The target is a contact-dependent growth inhibition system immunity protein from Vibrio sp. MACH09.

Target sequence: MSSVFKYLVESYFYQDWRYEYNSSKELIESFAMSEELDTVTEVKNELMTLSSTSVPPQGFINNLGGNFRPVSEGQSVEEWILMVIEQLDKKNTQSN

Starting minibinder sequence: SLDPSGMSADEIYAEAVRIYKEGSPSEKRYLEPLAQQYKKLAEEMGTPEARKRARELFRFVYKAN

This is the structural model for those sequences.
């Protein structure tokens, strides 16, 4: 699956990402500010679809190759996904 | 013939850029293997420039599909 969420994970959640960002929320805020609106919208839409299904989202976040687990910040995978959607939705406007 | 395991980081980057800009649809299937190999080399290099290029290659992967 060619996935814009995979792009986010591979590019931003790199091995030493915590030297750059203090939290995954800060990382997501940076992603939303740095990327084109279309890219941000695509991630939000992907996550909304994932959140609305029974399919566990954990394979590409939770396990091998991942440099971040939502439980490390006190969140379930589902809670983390909803937080990301909320952050991307806040950044969806062109002017605040 | 694309064999990314035998290519330098610079060669991988140049080939991925060429494929993204000018490649046939069948060639674009190689963008992800090239990006994955580049990422491996970039993590070993550890430089901000290499990390920026790896990000660009993964952007090519998702944009091409």
């Amino acid at each position: 699956m060619s996935s814009v969420f995979k792009y986010l994970v591979e590019s931003y959640f790199y091995q030493d990402w915590r030297y750059e960002y203090n939290s995954s929320k800060e990382l997501i805020e940076s992603f939303a500010m740095s990327e084109e609106l279309d890219t941000v919208t695509e991630v939000k839409n992907e996550l909304m679809t994932l959140s609305s299904t029974s399919v566990p989202p954990q394979g590409f976040i939770n396990n091998l190759g991942g440099n971040f687990r939502p439980v490390s910040e006190g969140q379930s995978v589902e809670e983390w996904i909803l937080m990301v959607i909320e952050q991307l939705d806040k950044k969806n406007t062109q002017s605040n | 013939s694309l064999d990314p395991s035998g290519m330098s980081a610079d060669e991988i980057y140049a080939e991925a850029v060429r494929i993204y800009k000018e490649g046939s649809p069948s060639e674009k299937r190689y963008l992800e293997p090239l990006a994955q190999q580049y990422k491996k080399l970039a993590e070993e290099m550890g430089t901000p420039e290499a990390r920026k290029r790896a990000r660009e290659l993964f952007r090519f992967v998702y944009k091409a599909n």

All the structures and binding outcomes here are computed, and none has been measured.

## Mutant 1

The starting design is the running best, but its placement on the target is too uncertain to assign contacts. What do K52H and Y62L, both in the binder's third helix, do?

Prediction: The pair is expected to make little difference, and the start remains the running best. Leu62 rests against the target's Val4 and Tyr7, while His52 finds no lasting partner. That hydrophobic contact apparently brings no net gain here.

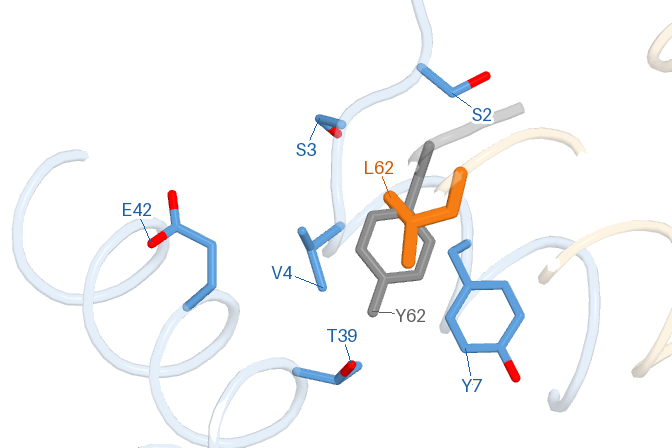
Y62L near the target's Ser3, Val4, Tyr7 and Thr39, with the old side chain gray, the new one orange and target residues blue. These views use one predicted model apiece and draw its polar contacts as dashes; the description keeps to bonds found in a majority of the models.

## Mutant 2

The binder's Phe58, also in helix 3, has no known partners in the start. How does F58H, which brings a smaller, more polar ring, compare?

Prediction: This swap is expected to hurt. The binder's position stays uncertain, so no contact accounts for the result, though losing hydrophobic surface may matter.

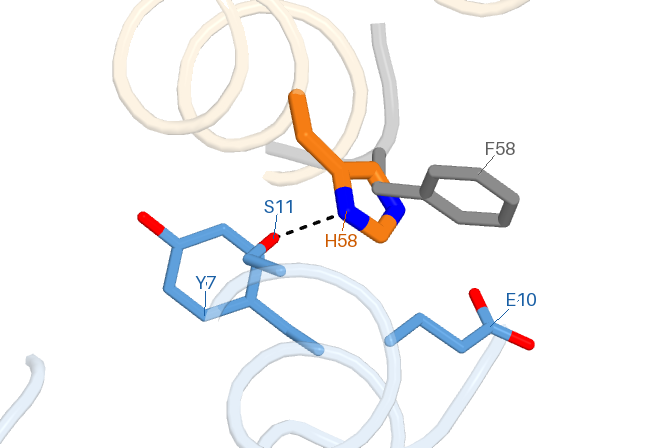
F58H with the target's Tyr7, Glu10 and Ser11.

## Mutant 3

R55Y trades a flexible positive side chain in helix 3, with no established contacts, for a neutral aromatic one. What follows?

Prediction: Tyrosine is predicted to destabilize the complex, and no dependable placement emerges. The target is acidic overall, so giving up positive charge is one possible reason.

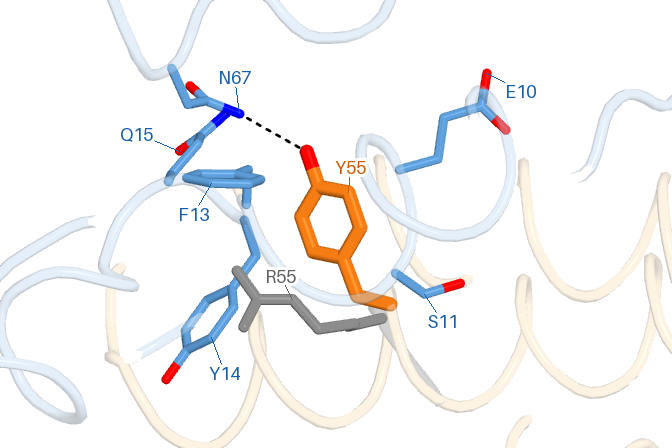
R55Y, with the old binder laid onto the new pose, near the target's Glu10, Ser11, Tyr14 and Gln15.

## Mutant 4

F58I keeps binder position 58 hydrophobic but removes the ring of Phe58, whose partners are still unknown. How does it fare?

Prediction: Isoleucine is expected to hurt, and contacts remain unresolved. Its branch next to the backbone may suit the helix poorly, which suggests that hydrophobicity alone is not enough.

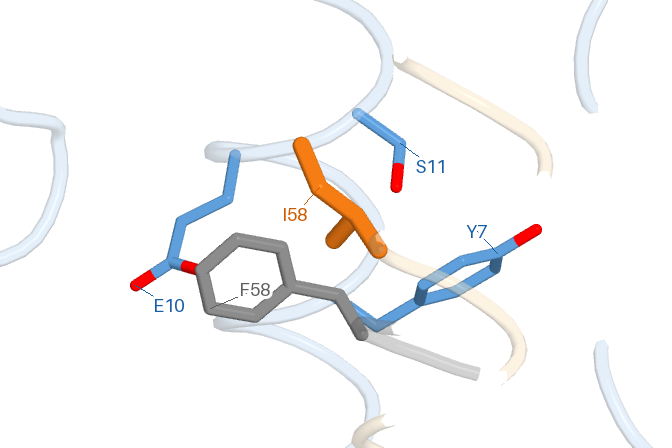
F58I with the target's Tyr7, Glu10 and Ser11.

## Mutant 5

E22S removes a negative charge from helix 1, and K52H replaces a lysine in helix 3. Neither original residue has a known partner. What is their joint effect?

Prediction: The modelled complex is about as stable as before. The binder still has no settled position, and neither swap is kept.

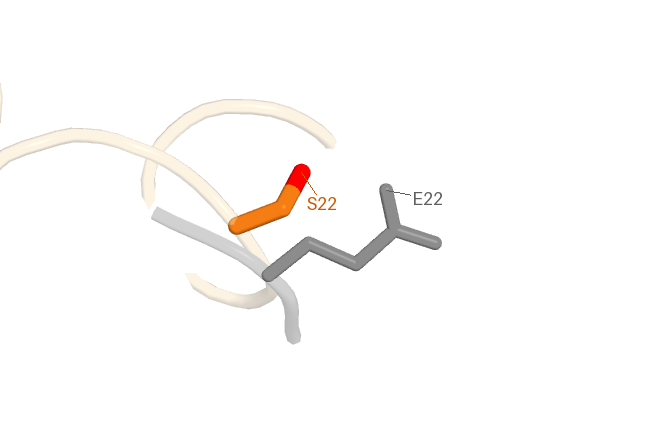
E22S, with no target residue close enough to be drawn.

## Mutant 6

P48L and R51H fall near the beginning of helix 3, where the start offers no reliable contacts for Pro48 or Arg51. What happens with both in place?

Prediction: Together they are predicted to stabilize the complex, and this mutant becomes the running best. The binder now has a defined position, with Leu48 against the target's Glu20 and His51 against its Tyr14. The added packing may anchor this end of the helix, though the credit cannot be divided between the swaps.

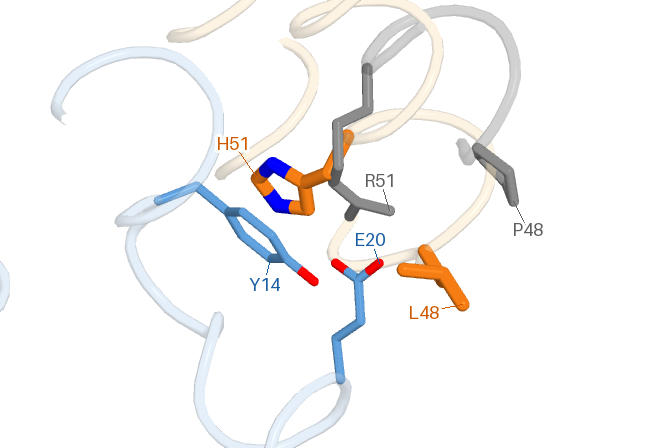
R51H and P48L with the target's Tyr14 and Glu20.

## Mutant 7

In the running best, the binder's Tyr62 lies against the target's Val4, Tyr7 and Thr39 and hydrogen-bonds to its Glu42. What does Y62S do?

Prediction: Serine is expected to hurt, and the binder's placement becomes uncertain again. It retains a hydroxyl but is probably too short and polar to cover this largely hydrophobic patch.

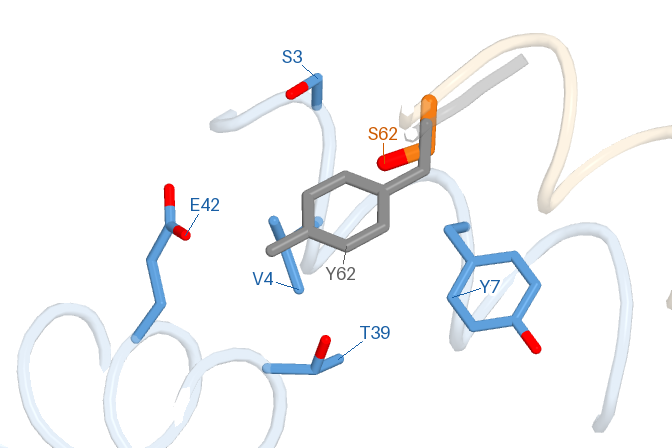
Y62S with the target's Val4, Tyr7, Thr39 and Glu42.

## Mutant 8

The binder's Leu48 touches the target's Glu20. Its Arg59 packs against and hydrogen-bonds to the target's Tyr7, and forms a salt bridge with Glu35. How do L48E and R59M affect the complex?

Prediction: They are predicted to destabilize it severely, leaving no trustworthy placement. Glu48 would put like charges together, and methionine cannot reproduce arginine's polar bonds. Either or both could be responsible.

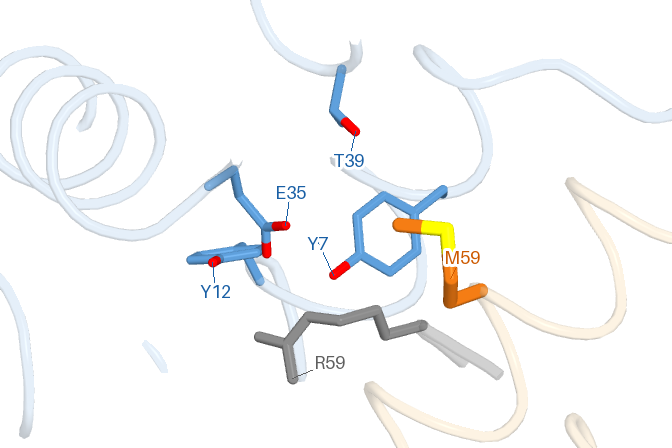
R59M with the target's Tyr7, Tyr12, Glu35 and Thr39.

## Mutant 9

The binder's Arg55 lies against the target's Ser11 and Tyr12, hydrogen-bonds to the Ser11 backbone and pairs with Glu20. Arg59 engages the target's Tyr7 and Glu35. What comes of R55Q with R59E?

Prediction: The combination is expected to hurt badly, and the model cannot position the binder with confidence. Neither replacement can form a salt bridge with glutamate, and Glu59 would probably repel the target's Glu35.

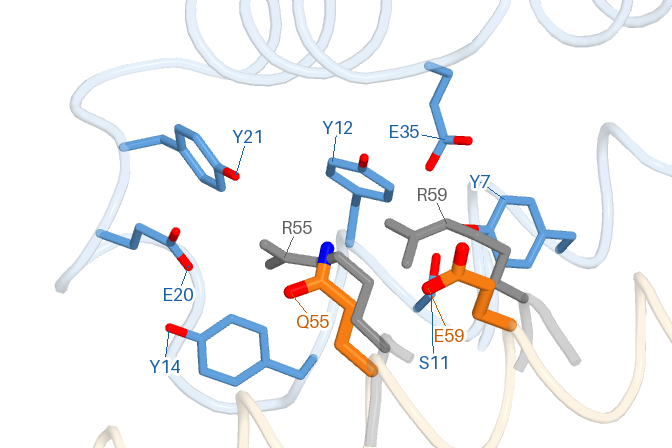
R55Q and R59E with the target's Tyr7, Ser11, Glu20 and Glu35.

## Mutant 10

F58Y adds a hydroxyl to the ring resting on the target's Tyr7, Glu10 and Ser11. R59E reverses the charge of the binder residue that contacts Tyr7 and Glu35. What is the result?

Prediction: These swaps are predicted to destabilize the complex greatly, with no reliable contacts left. Charge reversal beside Glu35 is a plausible cause, shared with mutant 9, but the effect of Tyr58 alone is unknown.

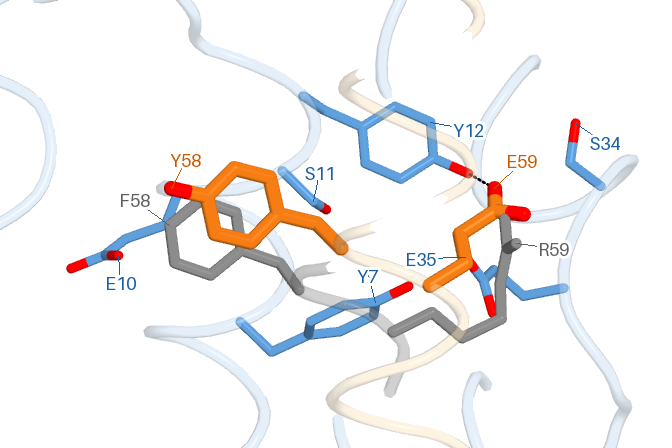
R59E and F58Y with the target's Tyr7, Glu10, Ser11 and Glu35.

## Mutant 11

The binder's Tyr62 covers the target's Val4, Tyr7 and Thr39 and bonds to Glu42, while its Lys63 pairs with the target's Glu36. How does Y62F plus K63S compare?

Prediction: This pair is expected to hurt, and the binder's position is no longer clear. It removes both the hydroxyl that reached Glu42 and the charge that met Glu36, so either loss might contribute.

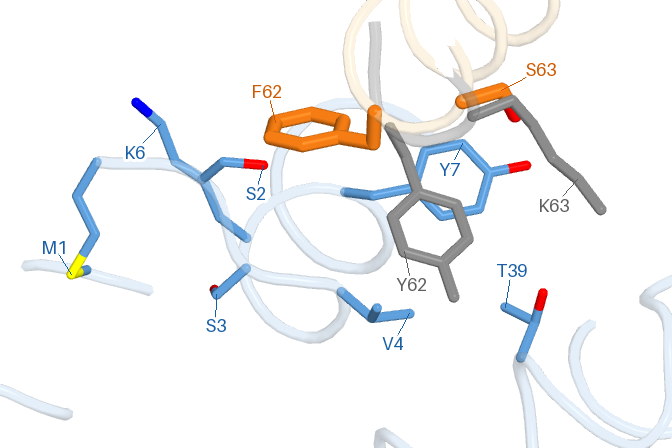
Y62F and K63S with the target's Ser3, Val4, Tyr7 and Thr39.

## Mutant 12

F58K and Y62H replace the binder rings flanking the target's Tyr7. Phe58 also touches Glu10 and Ser11, and Tyr62 meets Val4, Thr39 and Glu42. What do the swaps do?

Prediction: A less stable complex is predicted, without a dependable arrangement. Lysine might seem a match for Glu10, but both replacements are more polar and may cover the surface around Tyr7 poorly.

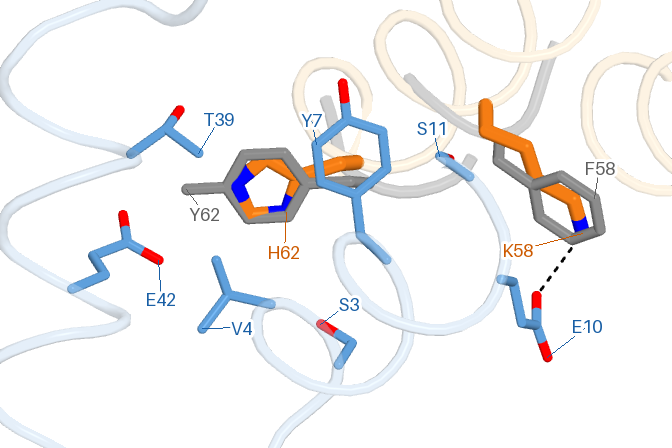
Y62H and F58K with the target's Val4, Tyr7, Glu10 and Ser11.

## Mutant 13

K52H and Y62L return, now alongside Leu48 and His51. The binder's Lys52 only grazes the target's Glu20, and Tyr62 contacts the target's Val4, Tyr7, Thr39 and Glu42. What happens in this setting?

Prediction: The pair is expected to help greatly, and both swaps join the running best. His52 packs against Glu20 and hydrogen-bonds to it, Leu62 settles onto Ser3, Val4 and Tyr7, and the binder's Arg55 gains contact with Tyr7. The same swaps changed little in mutant 1, so they seem to depend on the earlier changes at 48 and 51, perhaps to align the helix.

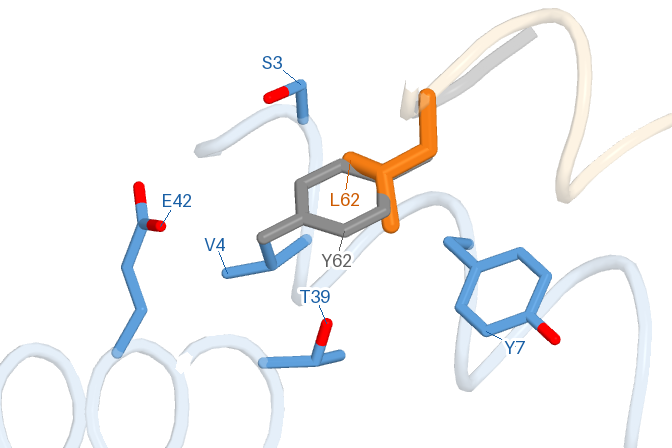
Y62L with the target's Ser3, Val4, Tyr7, Thr39 and Glu42.

## Mutant 14

The binder's Phe58 still sits on the target's Tyr7, Glu10 and Ser11. How does F58L, a smaller aliphatic replacement, fare?

Prediction: Leucine is predicted to stabilize the complex and is carried into the running best. It keeps the same partners, while the binder's Lys39 now packs against Glu10 and its Glu32 no longer sits close to that like charge. The smaller side chain may let its neighbors settle better. Leucine also favors helices more than the isoleucine of mutant 4, although that was tried in a different background.

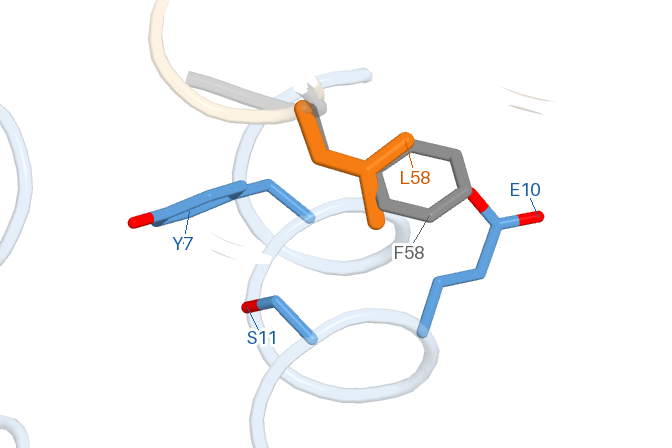
F58L with the target's Tyr7, Glu10 and Ser11.

## Mutant 15

The binder's Leu48 touches the target's Glu20, and its Leu62 covers Ser3, Val4 and Tyr7. What do the hydrophobic swaps L48M and L62F bring?

Prediction: They are expected to hurt. Met48 still meets Glu20, but Phe62, while keeping Ser3 and Val4, leaves Tyr7 for Thr39 and Glu42. Losing the Tyr7 contact may be the cost, though methionine could share the blame.

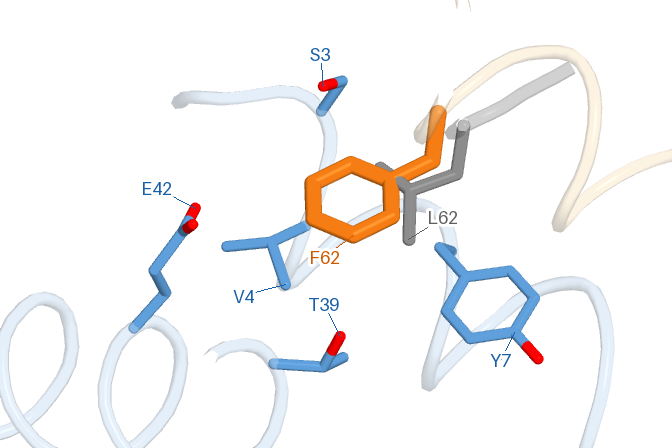
L62F with the target's Ser3, Val4, Tyr7, Thr39 and Glu42.

## Mutant 16

H52F replaces the histidine bonded to the target's Glu20, and R59G replaces the arginine engaging its Tyr7 and Glu35. How does the complex respond?

Prediction: A large destabilization is predicted. Phe52 touches Glu20 without a hydrogen bond, and Gly59 hardly reaches Tyr7 and has no salt bridge. The binder's His51 gains a bond to the Ser11 backbone, but Leu48 loses Glu20 and Leu62 loses Ser3. The missing polar bonds probably matter, and glycine may also loosen the helix.

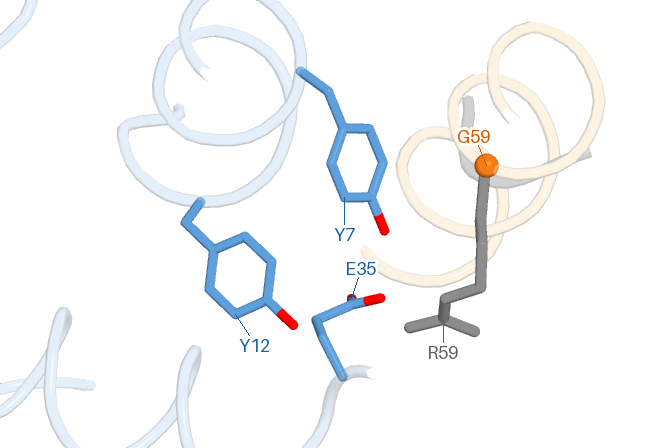
R59G with the target's Tyr7, Tyr12 and Glu35.

## Mutant 17

In helix 2, the binder's Glu32 forms a salt bridge with the target's Lys6. What does shortening it with E32D do?

Prediction: The swap is expected to be roughly neutral, and the running best keeps Glu32. Asp32 makes no persistent contact with the target, suggesting that this salt bridge contributes little.

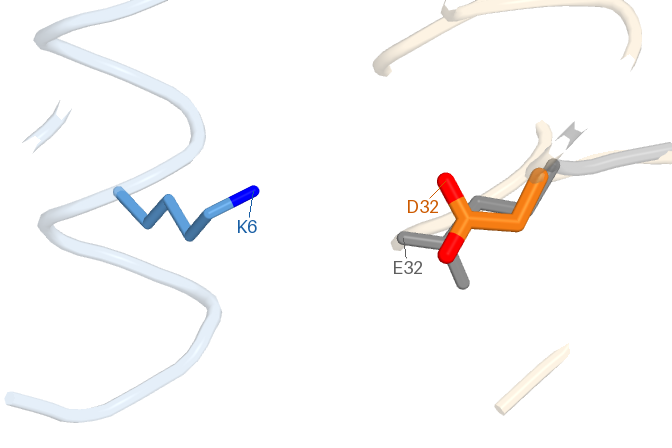
E32D with the target's Lys6.

## Mutant 18

The binder's Leu48 and His51 rest against the target's Glu20 and Tyr14, respectively. What is the effect of L48P, which restores the original proline, together with H51F?

Prediction: The pair is expected to hurt a great deal. Phe51 still lies against Tyr14, but Pro48 has no stable partner. Lost packing at Glu20 may be responsible, as may the loss of histidine's polarity, and this mutant cannot separate them.

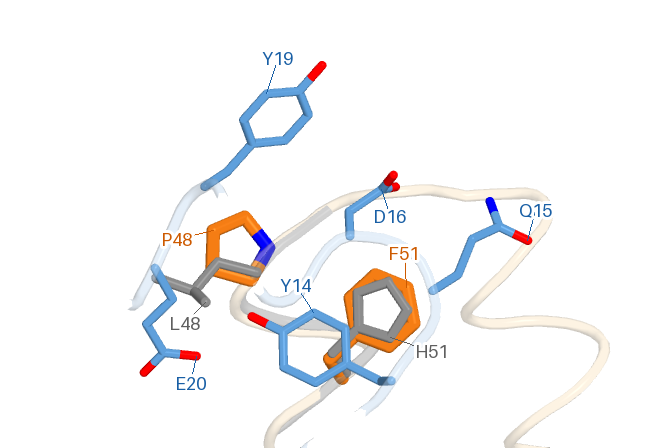
H51F and L48P with the target's Tyr14, Asp16 and Glu20.

## What this target wants

The overall best is mutant 14, which carries P48L, R51H, K52H, F58L and Y62L. It is predicted to form a far more stable complex than the start, with a confidently modelled interface.

Final sequence: SLDPSGMSADEIYAEAVRIYKEGSPSEKRYLEPLAQQYKKLAEEMGTLEAHHRARELLRFVLKAN

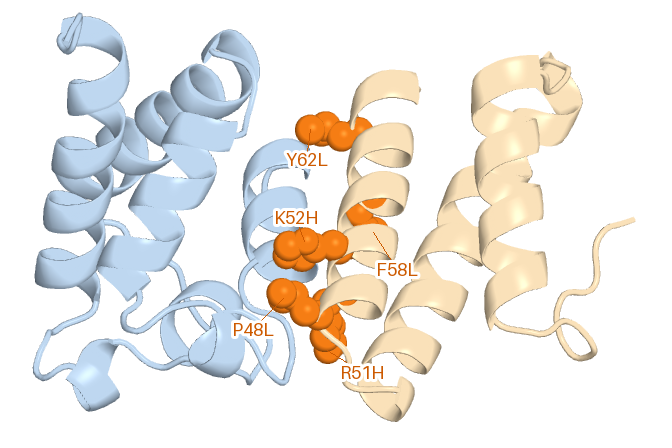
The whole final complex, with the target pale blue, the binder pale orange and side chains that differ from the start as orange spheres.

The predictions favor an interface carried by binder helix 3. At one end, they favor Leu48 and hydrogen-bonding His52 against the target's Glu20, with His51 on its Tyr14. Toward the other, they favor compact hydrophobic leucines at 58 and 62, covering the target's surface from Ser3 to Ser11 around Tyr7.

Positive side chains suit the target's glutamates: binder Arg55 pairs with Glu20, Arg59 with Glu35 and Lys63 with Glu36, and both arginines also pack against Tyr7. Helix 2 adds contacts from Gln36 and Lys39 to the target's Glu10 and from Glu43 to its Gln15. These were not varied, while the salt bridge from Glu32 appears dispensable.

The predictions argue against replacing either arginine, placing acids at 48 or 59, putting small or more polar residues at 62, and using histidine or isoleucine at 58. Much of this evidence comes from paired swaps or earlier backgrounds, and a pair that changes little in one design can be predicted to help greatly in another.